How does an antibody hold a surface where opposite charges sit close together, with small nonpolar patches between them? It has to offer the matching charge in each place and fit its carbon-rich side chains into the space that remains. Here that surface belongs to a stress-response A/B barrel domain-containing protein from Myxococcia, and the binder is an antibody Fv. Every structure and binding effect described is computed, with nothing measured in a laboratory.

Target sequence: MIERIVLFKLKEEHCNDAARAEFAERTRNDLGALKGVRSVSVGVPADEASEASWDISIVVRFDSMDDVRRYISDPEHRAYVDGYAAPRIEVRKAWNFEV

Starting design: VH: QVQLQQSGAELVRPGTSVKVSCKASGYTLKYSYTEWIKQRPGQGLEWIGVIYLDSDLTNYNEKFRVKATLTADKSSSTAYMQLSSLTSDDSAVYFCARAPRYYWGQGTLVTVSA VL: DIVMTQAAPSVPVTPGESVSISCRSSKSLVDDDGFSDLFWFLQRPGQSPQVLIYRATERASGVPDRFSGSGSGTAFTLRISRVEAEDVGVYYCMQGLEPPHTFGSGTRLEIK

The two are predicted to dock like this:
Amino acid sequence: MIERIVLFKLKEEHCNDAARAEFAERTRNDLGALKGVRSVSVGVPADEASEASWDISIVVRFDSMDDVRRYISDPEHRAYVDGYAAPRIEVRKAWNFEV
Amino acid sequence: QVQLQQSGAELVRPGTSVKVSCKASGYTLKYSYTEWIKQRPGQGLEWIGVIYLDSDLTNYNEKFRVKATLTADKSSSTAYMQLSSLTSDDSAVYFCARAPRYYWGQGTLVTVSA
Amino acid sequence: DIVMTQAAPSVPVTPGESVSISCRSSKSLVDDDGFSDLFWFLQRPGQSPQVLIYRATERASGVPDRFSGSGSGTAFTLRISRVEAEDVGVYYCMQGLEPPHTFGSGTRLEIK
């Protein structure tokens, strides 16, 4: 079981409640439908201190690292990352954990 | 397969503007985006900028920020590039490419002649 | 801006033999997923460029397996085995890691 965690800091023009909510909703729908994804959870900041740190959290679960590698290379995942997320984000960090 | 059709060659005078179109047909990925590339005769490739058709967001190479304006009409799957205040340095072939899989248009020759 | 360097402006090759084309970047192209965001394109005479390789190593659909990409970080190689006459053209590397996306100056493949 692999838990992949991704954090985004959005570009300043997108650091508002409406933009975060839209981003989160698209991310849930687009990533949740991808092959090999067991679950996806997408969050927005719950308080002002958290807003100062990161704007979007993504937790995705997979059966194995093989599934993570296929997901990362999936053309639909690449389209989301390169075509939707990239123009809106300032910083991206990602980790894979065994759970 | 995605096919990109660009508008035809342009012969224009210095100080004027030109608008190049790039129409995509066939299947495209949900979040595909259009990049524009300049190639002077016998020279290499130079990235102008990108437009994200879903949102109209843009990002420009600073060298072209004043020169180029990128727009799109997502209903017709067409991207546009307007070049302003043309000089002889703007004479080149201009390509559009539909990313992230990089399908290229055939190129549009722009010739700026006094 | 990330500078992309293709040191060889041209490489000659005898048909049927293999050739390697080098590309270097001024900065690591490794993204947060561990992939190098490096593309290879071929521009045949009188044509627009076509993609050969994504992310340094992934061959594009329809590209023959005699084309292969290798390398990571700042140093990359495109290998062409069993070179054919139709492989003649200019090969460009491009980084897609951060705007502005930048190209190498190109390496012309010449059949001897």

Residues are numbered sequentially along each chain, without an antibody numbering scheme. The site is mostly helical, with target R4 and R92 contributed by strands. At the start, heavy CDR-H1 lies against target D30 and the stretch from P75 to Y84, CDR-H2 covers target P87 and R88, and light CDR-L1 faces target R4, I72, R78 and R92.

## Trial 1

If I introduce heavy Y27E/Y31T/L57F, does predicted binding go down? Yes, it drops steeply.

In the starting design, heavy Y27 hydrogen-bonds to target E76, so a glutamate there could bring two negative charges together. Heavy Y31 hydrogen-bonds to target D30 and lies against A79, Y80, G83 and Y84, while heavy L57 in CDR-H2 rests on target P87 and R88. The variant has no reliable docked arrangement, and the loss cannot be assigned to one edit.

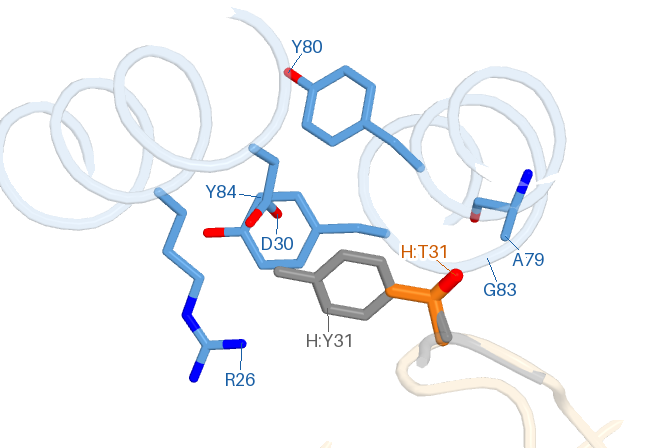
Heavy Y31T, overlaid on the earlier design's pose near target D30, Y80 and Y84, with the old side chain gray, the new one orange and target residues blue. In every panel, a dashed line is a polar contact in that particular model; the text counts only contacts that most of the models share.

## Trial 2

Compare the light D37R variant with the running best: which is predicted to bind more tightly? The variant, which becomes the running best.

Light D37, in CDR-L1, has no stable contact with the target. Arginine is longer and oppositely charged, and it forms a salt bridge with target D82. It also comes near the positive target R78, but the new pairing apparently outweighs that repulsion.

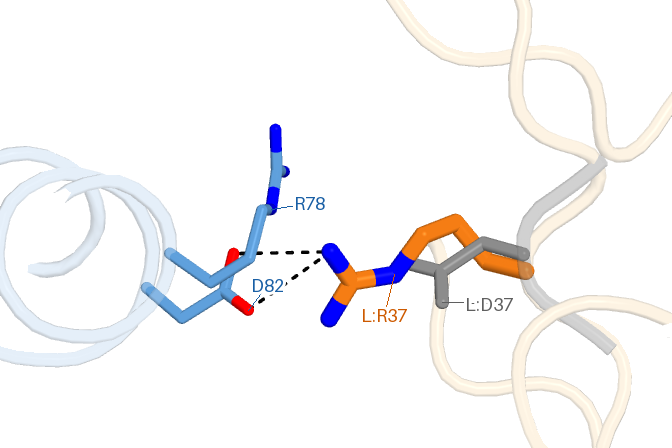
Light D37R with target R78 and D82.

## Trial 3

Is heavy D54T worth making? Probably not; binding is predicted to fall sharply.

In the running best, heavy D54 in CDR-H2 forms a salt bridge with target R88. Neutral threonine makes no lasting contact. The missing bridge may contribute, though the contacts cannot tell us whether the cost comes from removing aspartate or from placing a branched threonine in this loop.

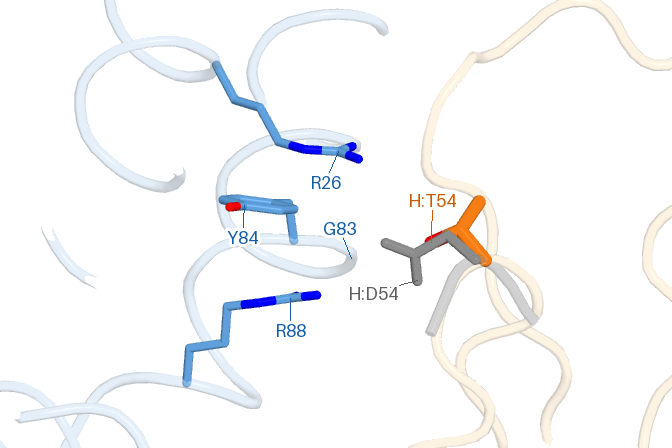
Heavy D54T with target R26, Y84 and R88.

## Trial 4

Is heavy Y33D/L57K with light D33Q likely to hurt the interaction? Yes, it is predicted to hurt badly.

Heavy Y33 lies on target D82 and G83, where aspartate would face another acid. Lysine at heavy 57 would bring positive charge toward target R88. Light D33 forms salt bridges with target R4, R78 and R92, which glutamine cannot do. All three are plausible liabilities, but no dependable pose emerges to show the new contacts.

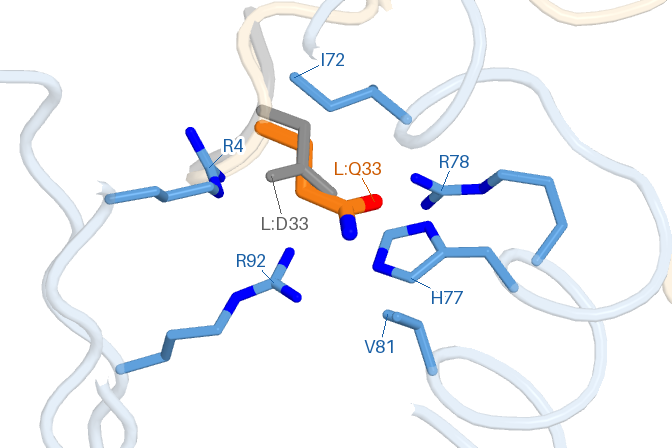
Light D33Q, overlaid on the earlier design's pose near target R4, R78 and R92.

## Trial 5

Is heavy P100N with light D31Y/R55E an improvement over the running best? No, it is a large step backward in predicted binding.

Heavy P100 in CDR-H3 only grazes target D82. Light R55 in CDR-L2 sits near target R78, so glutamate there looks sensible on charge alone. However, light D31Y removes an existing salt bridge to that same arginine. The variant's placement is uncertain, and any benefit from one edit could be hidden by the others.

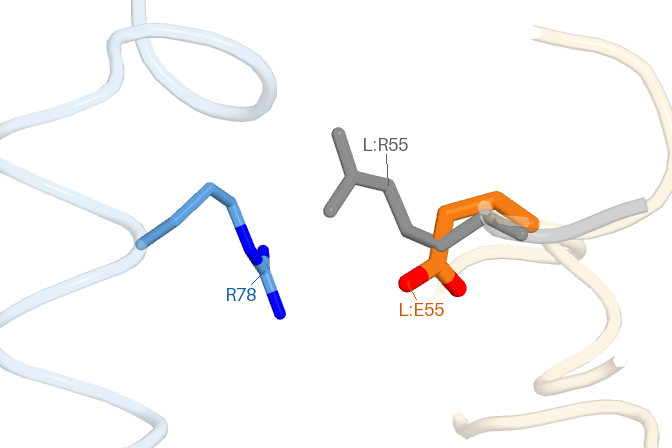
Light R55E, overlaid on the earlier design's pose near target R78.

## Trial 6

If I introduce heavy Y33D/P100V with light R37K, does binding go down? Yes, the predicted drop is large.

All three original residues contact target D82. Lysine keeps the charge of light R37 but has less reach, valine frees the backbone that heavy P100 constrains, and heavy D33 would again set acid against acid. That repulsion is a reasonable suspect, though with no trustworthy pose and three edits it remains an inference.

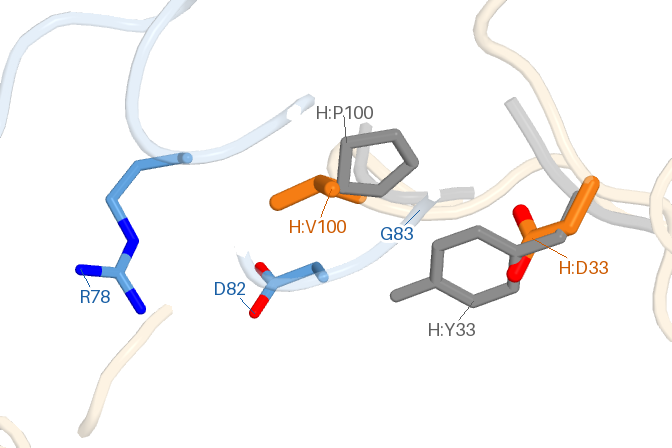
Heavy Y33D/P100V, overlaid on the earlier design's pose near target R78, D82 and G83.

## Trial 7

Compare heavy K30Y with the running best: which should bind more tightly? The running best, by a wide predicted margin.

Heavy K30 in CDR-H1 forms a salt bridge with target D30. Tyrosine replaces its flexible, positive side chain with a neutral ring, and the complex no longer settles into a clear arrangement. Because this edit stands alone, it suggests that the position needs lysine's charge, its slender shape, or both.

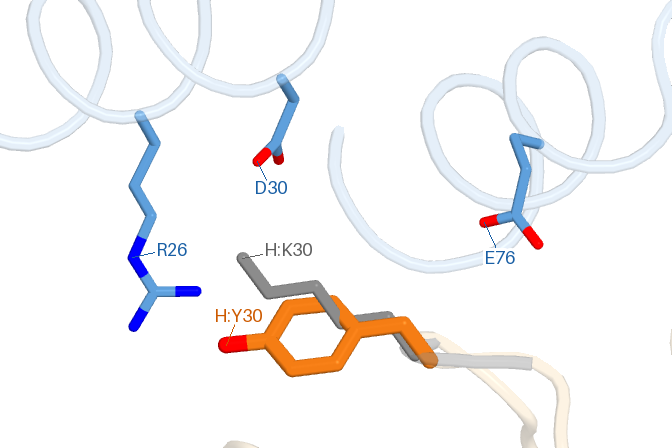
Heavy K30Y with target R26, D30 and E76.

## Trial 8

What about heavy K30Y/Y52I with light D33Q: worth it? Probably not; a steep fall in binding is expected.

The edits remove the charges that pair with target D30 and the three arginines, along with the heavy Y52 ring that covers target G83 and P87. No reliable pose results. Heavy K30Y is already very costly alone, so we learn little about the other two.

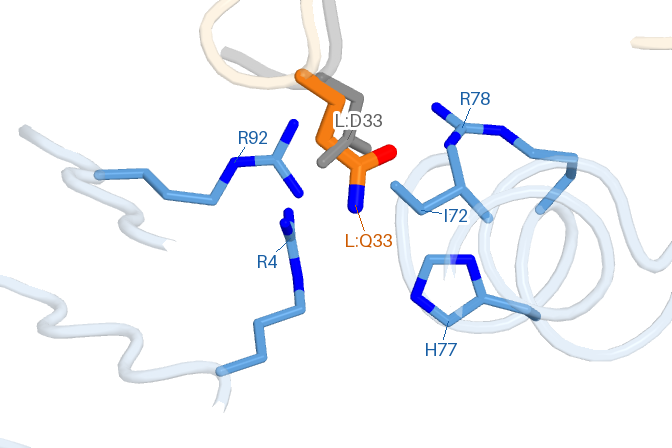
Light D33Q, overlaid on the earlier design's pose near target R4, I72, R78 and R92.

## Trial 9

Is heavy Y31T by itself likely to hurt the interaction? Yes, it is predicted to weaken it.

In the running best, heavy Y31 hydrogen-bonds to target R26 and D30 and also lies against A79, Y80, G83 and Y84. Threonine keeps the bond to R26 and touches A79, G83 and Y84, but loses D30 and Y80. Heavy K30 gains packing against target D30, and heavy P100 against target A79, without making up the difference. The long aromatic side chain seems to span more of this patch than a short alcohol can.

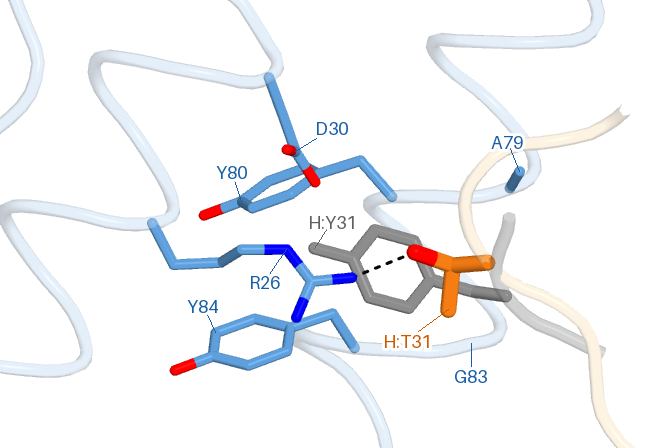
Heavy Y31T with target R26, D30, A79, Y80, G83 and Y84.

## Trial 10

Is heavy L57F alone an improvement over the running best? No, it is predicted to be a major step backward.

Heavy L57 rests on target P87 and R88. Phenylalanine is also hydrophobic, yet the variant has no convincing docked position. Its larger, rigid ring may fit this spot poorly.

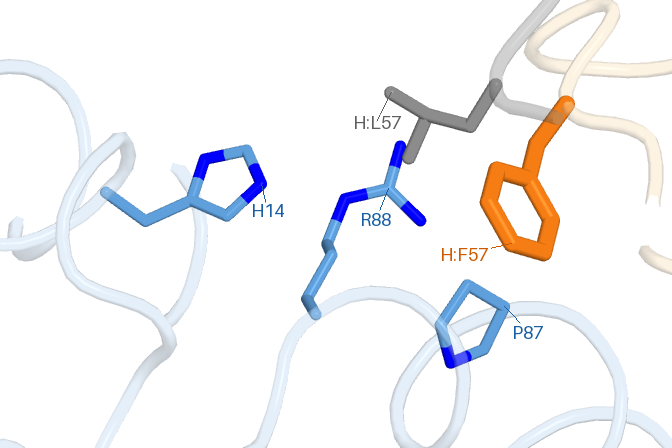
Heavy L57F with target H14, P87 and R88.

## Trial 11

If I introduce heavy D54P/R101N with light R55H, does predicted binding go down? No, it holds about steady, and the running best stays.

Heavy 54 loses its salt bridge to target R88, and heavy 101 its faint touch on target P75. Heavy L29 also leaves target P75, and heavy Y31 stops packing on target R26. In exchange, light 55 no longer holds a positive charge by target R78, and heavy L57 reaches target H14. These effects may cancel. The bridge to R88 is evidently dispensable here, so its loss may not fully explain heavy D54T.

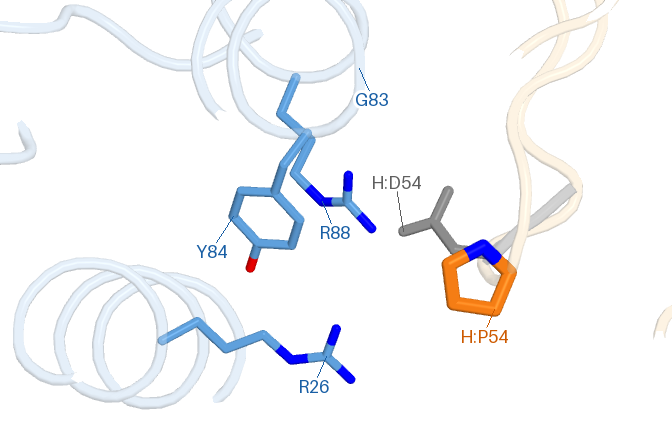
Heavy D54P with target R26, Y84 and R88.

## Trial 12

Compare heavy L57Y with the running best: which is predicted to bind more tightly? The running best, by far.

Tyrosine replaces the leucine on target P87 and R88, and again no reliable pose is found. Two aromatic residues have now each been costly alone at this position, which points to ring size or shape as the likely problem.

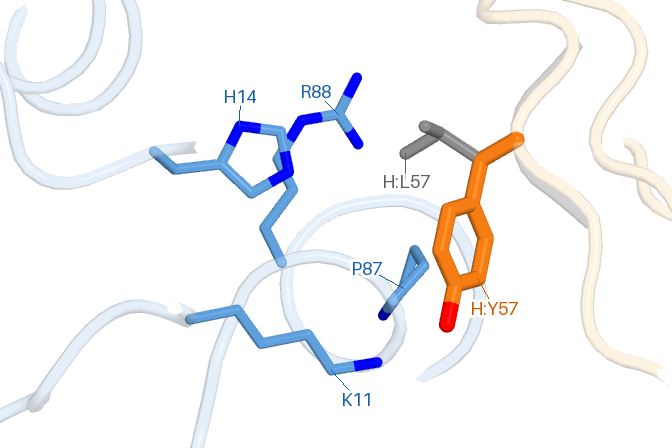
Heavy L57Y, overlaid on the earlier design's pose near target H14, P87 and R88.

## Trial 13

Is heavy Y33F/L57I/R101P worth making? Probably, yes. A large gain in binding is predicted, and this becomes the running best.

Heavy F33 keeps a ring against target D82, though it loses contact with G83. Heavy I57, the same size as leucine, still covers target P87 and R88. Heavy P101 gives up a marginal contact with target P75, while its neighbor P100 gains one with target A79. Proline may stiffen CDR-H3 usefully, but these modest contact changes do not explain so large a gain, and no edit can claim it alone.

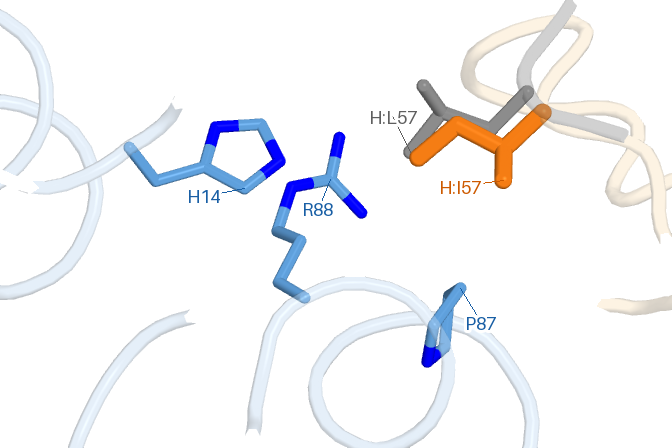
Heavy L57I with target H14, P87 and R88.

## Trial 14

Is heavy S32P/D56G with light L97V likely to hurt the interaction? No, it is predicted to help, and it becomes the running best.

Heavy S32 in CDR-H1 only brushes target G83, and proline loses that touch. Neither heavy 56 in CDR-H2 nor light 97 in CDR-L3 has a stable target contact before or after. Elsewhere, heavy F33 gains target G83, heavy L29 leaves target A79, and heavy D54 loses its bridge to target R88. The contacts offer no clear explanation; proline and glycine might act through loop shape.

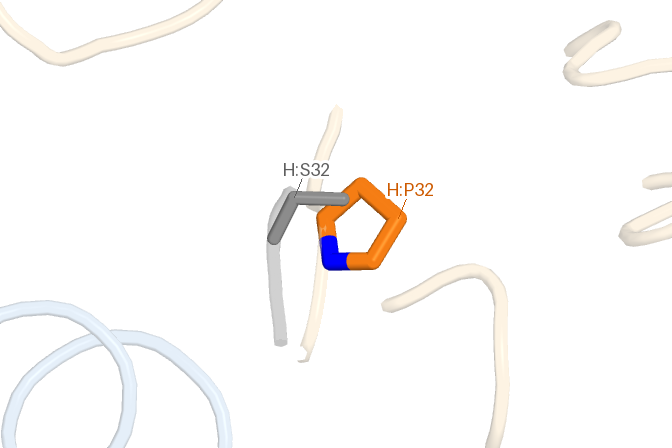
Heavy S32P, with no target residue close enough to be drawn.

## Trial 15

Is heavy Y52K with light D33Q/F35W an improvement over the running best? No, predicted binding is far weaker.

Lysine replaces the heavy-chain ring on target G83 and P87. Glutamine removes the charge facing the three arginines, and tryptophan enlarges light F35 where it meets target I72 and R78. The variant cannot be placed reliably. Every variant carrying light D33Q has fared badly, though always with other edits.

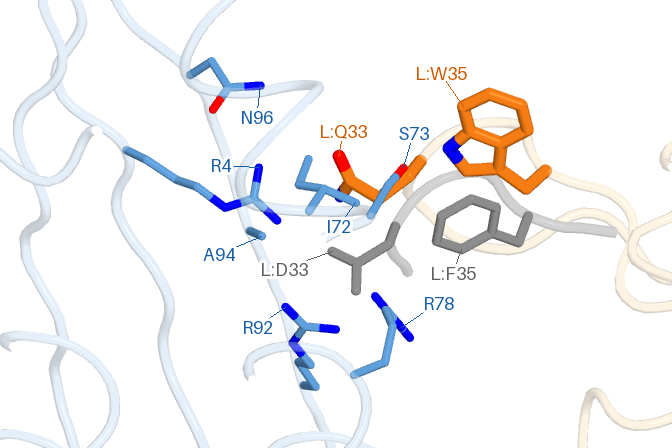
Light D33Q/F35W, overlaid on the earlier design's pose near target R4, I72, R78 and R92.

## Trial 16

If I introduce light D32Q/D33W/F35E, does predicted binding go down? Yes, it drops.

Light Q32 still lies against target R92. Light W33 packs against target V81 and R92 but gives up all three salt bridges and the contact with I72. Light E35 also loses target I72 and only skims R78. Tryptophan's new packing apparently cannot make up for the combined losses.

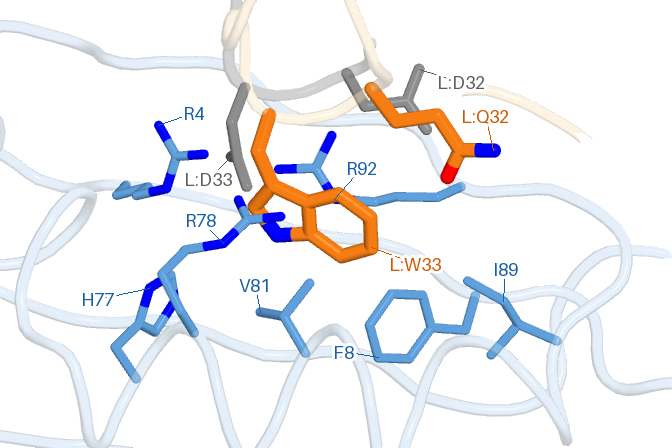
Light D32Q/D33W with target R4, R78, V81 and R92.

## What the target asks of a binder

The best design overall comes from trial 14 and is predicted to bind far better than the start, with a confidently modelled interface. It carries heavy S32P/Y33F/D56G/L57I/R101P and light D37R/L97V.

Final design: VH: QVQLQQSGAELVRPGTSVKVSCKASGYTLKYPFTEWIKQRPGQGLEWIGVIYLDSGITNYNEKFRVKATLTADKSSSTAYMQLSSLTSDDSAVYFCARAPPYYWGQGTLVTVSA VL: DIVMTQAAPSVPVTPGESVSISCRSSKSLVDDDGFSRLFWFLQRPGQSPQVLIYRATERASGVPDRFSGSGSGTAFTLRISRVEAEDVGVYYCMQGVEPPHTFGSGTRLEIK

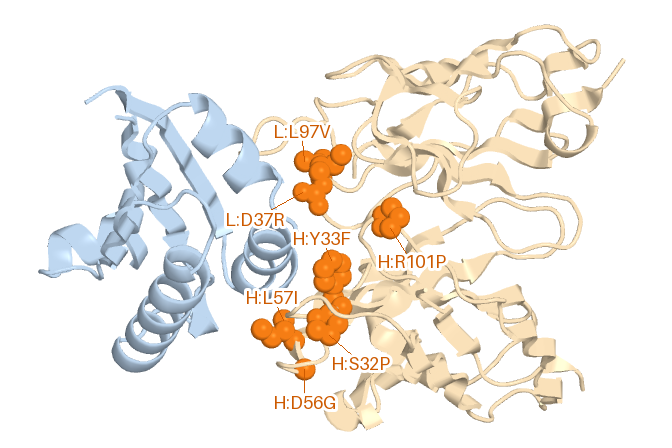
The whole final complex, with the target pale blue, the binder pale orange and side chains that differ from the start as orange spheres.

The predictions favor charges matched locally: lysine at heavy 30 for target D30, and arginine at light 37 for target D82. They also support aspartate at light 33 among target R4, R78 and R92, though that position is never changed alone.

For packing, they favor tyrosine at heavy 31, reaching from target R26 and D30 to Y80 and Y84, and leucine or isoleucine at heavy 57 over target P87 and R88. The best design also keeps rings at heavy 33 by target D82, heavy 52 by target P87 and light 35 by target I72, on evidence from grouped edits only.

The predictions argue against aromatic rings at heavy 30 or 57 and against threonine at heavy 31 or 54. Less directly, they discourage an acid at heavy 33 and removing the charge from light 33.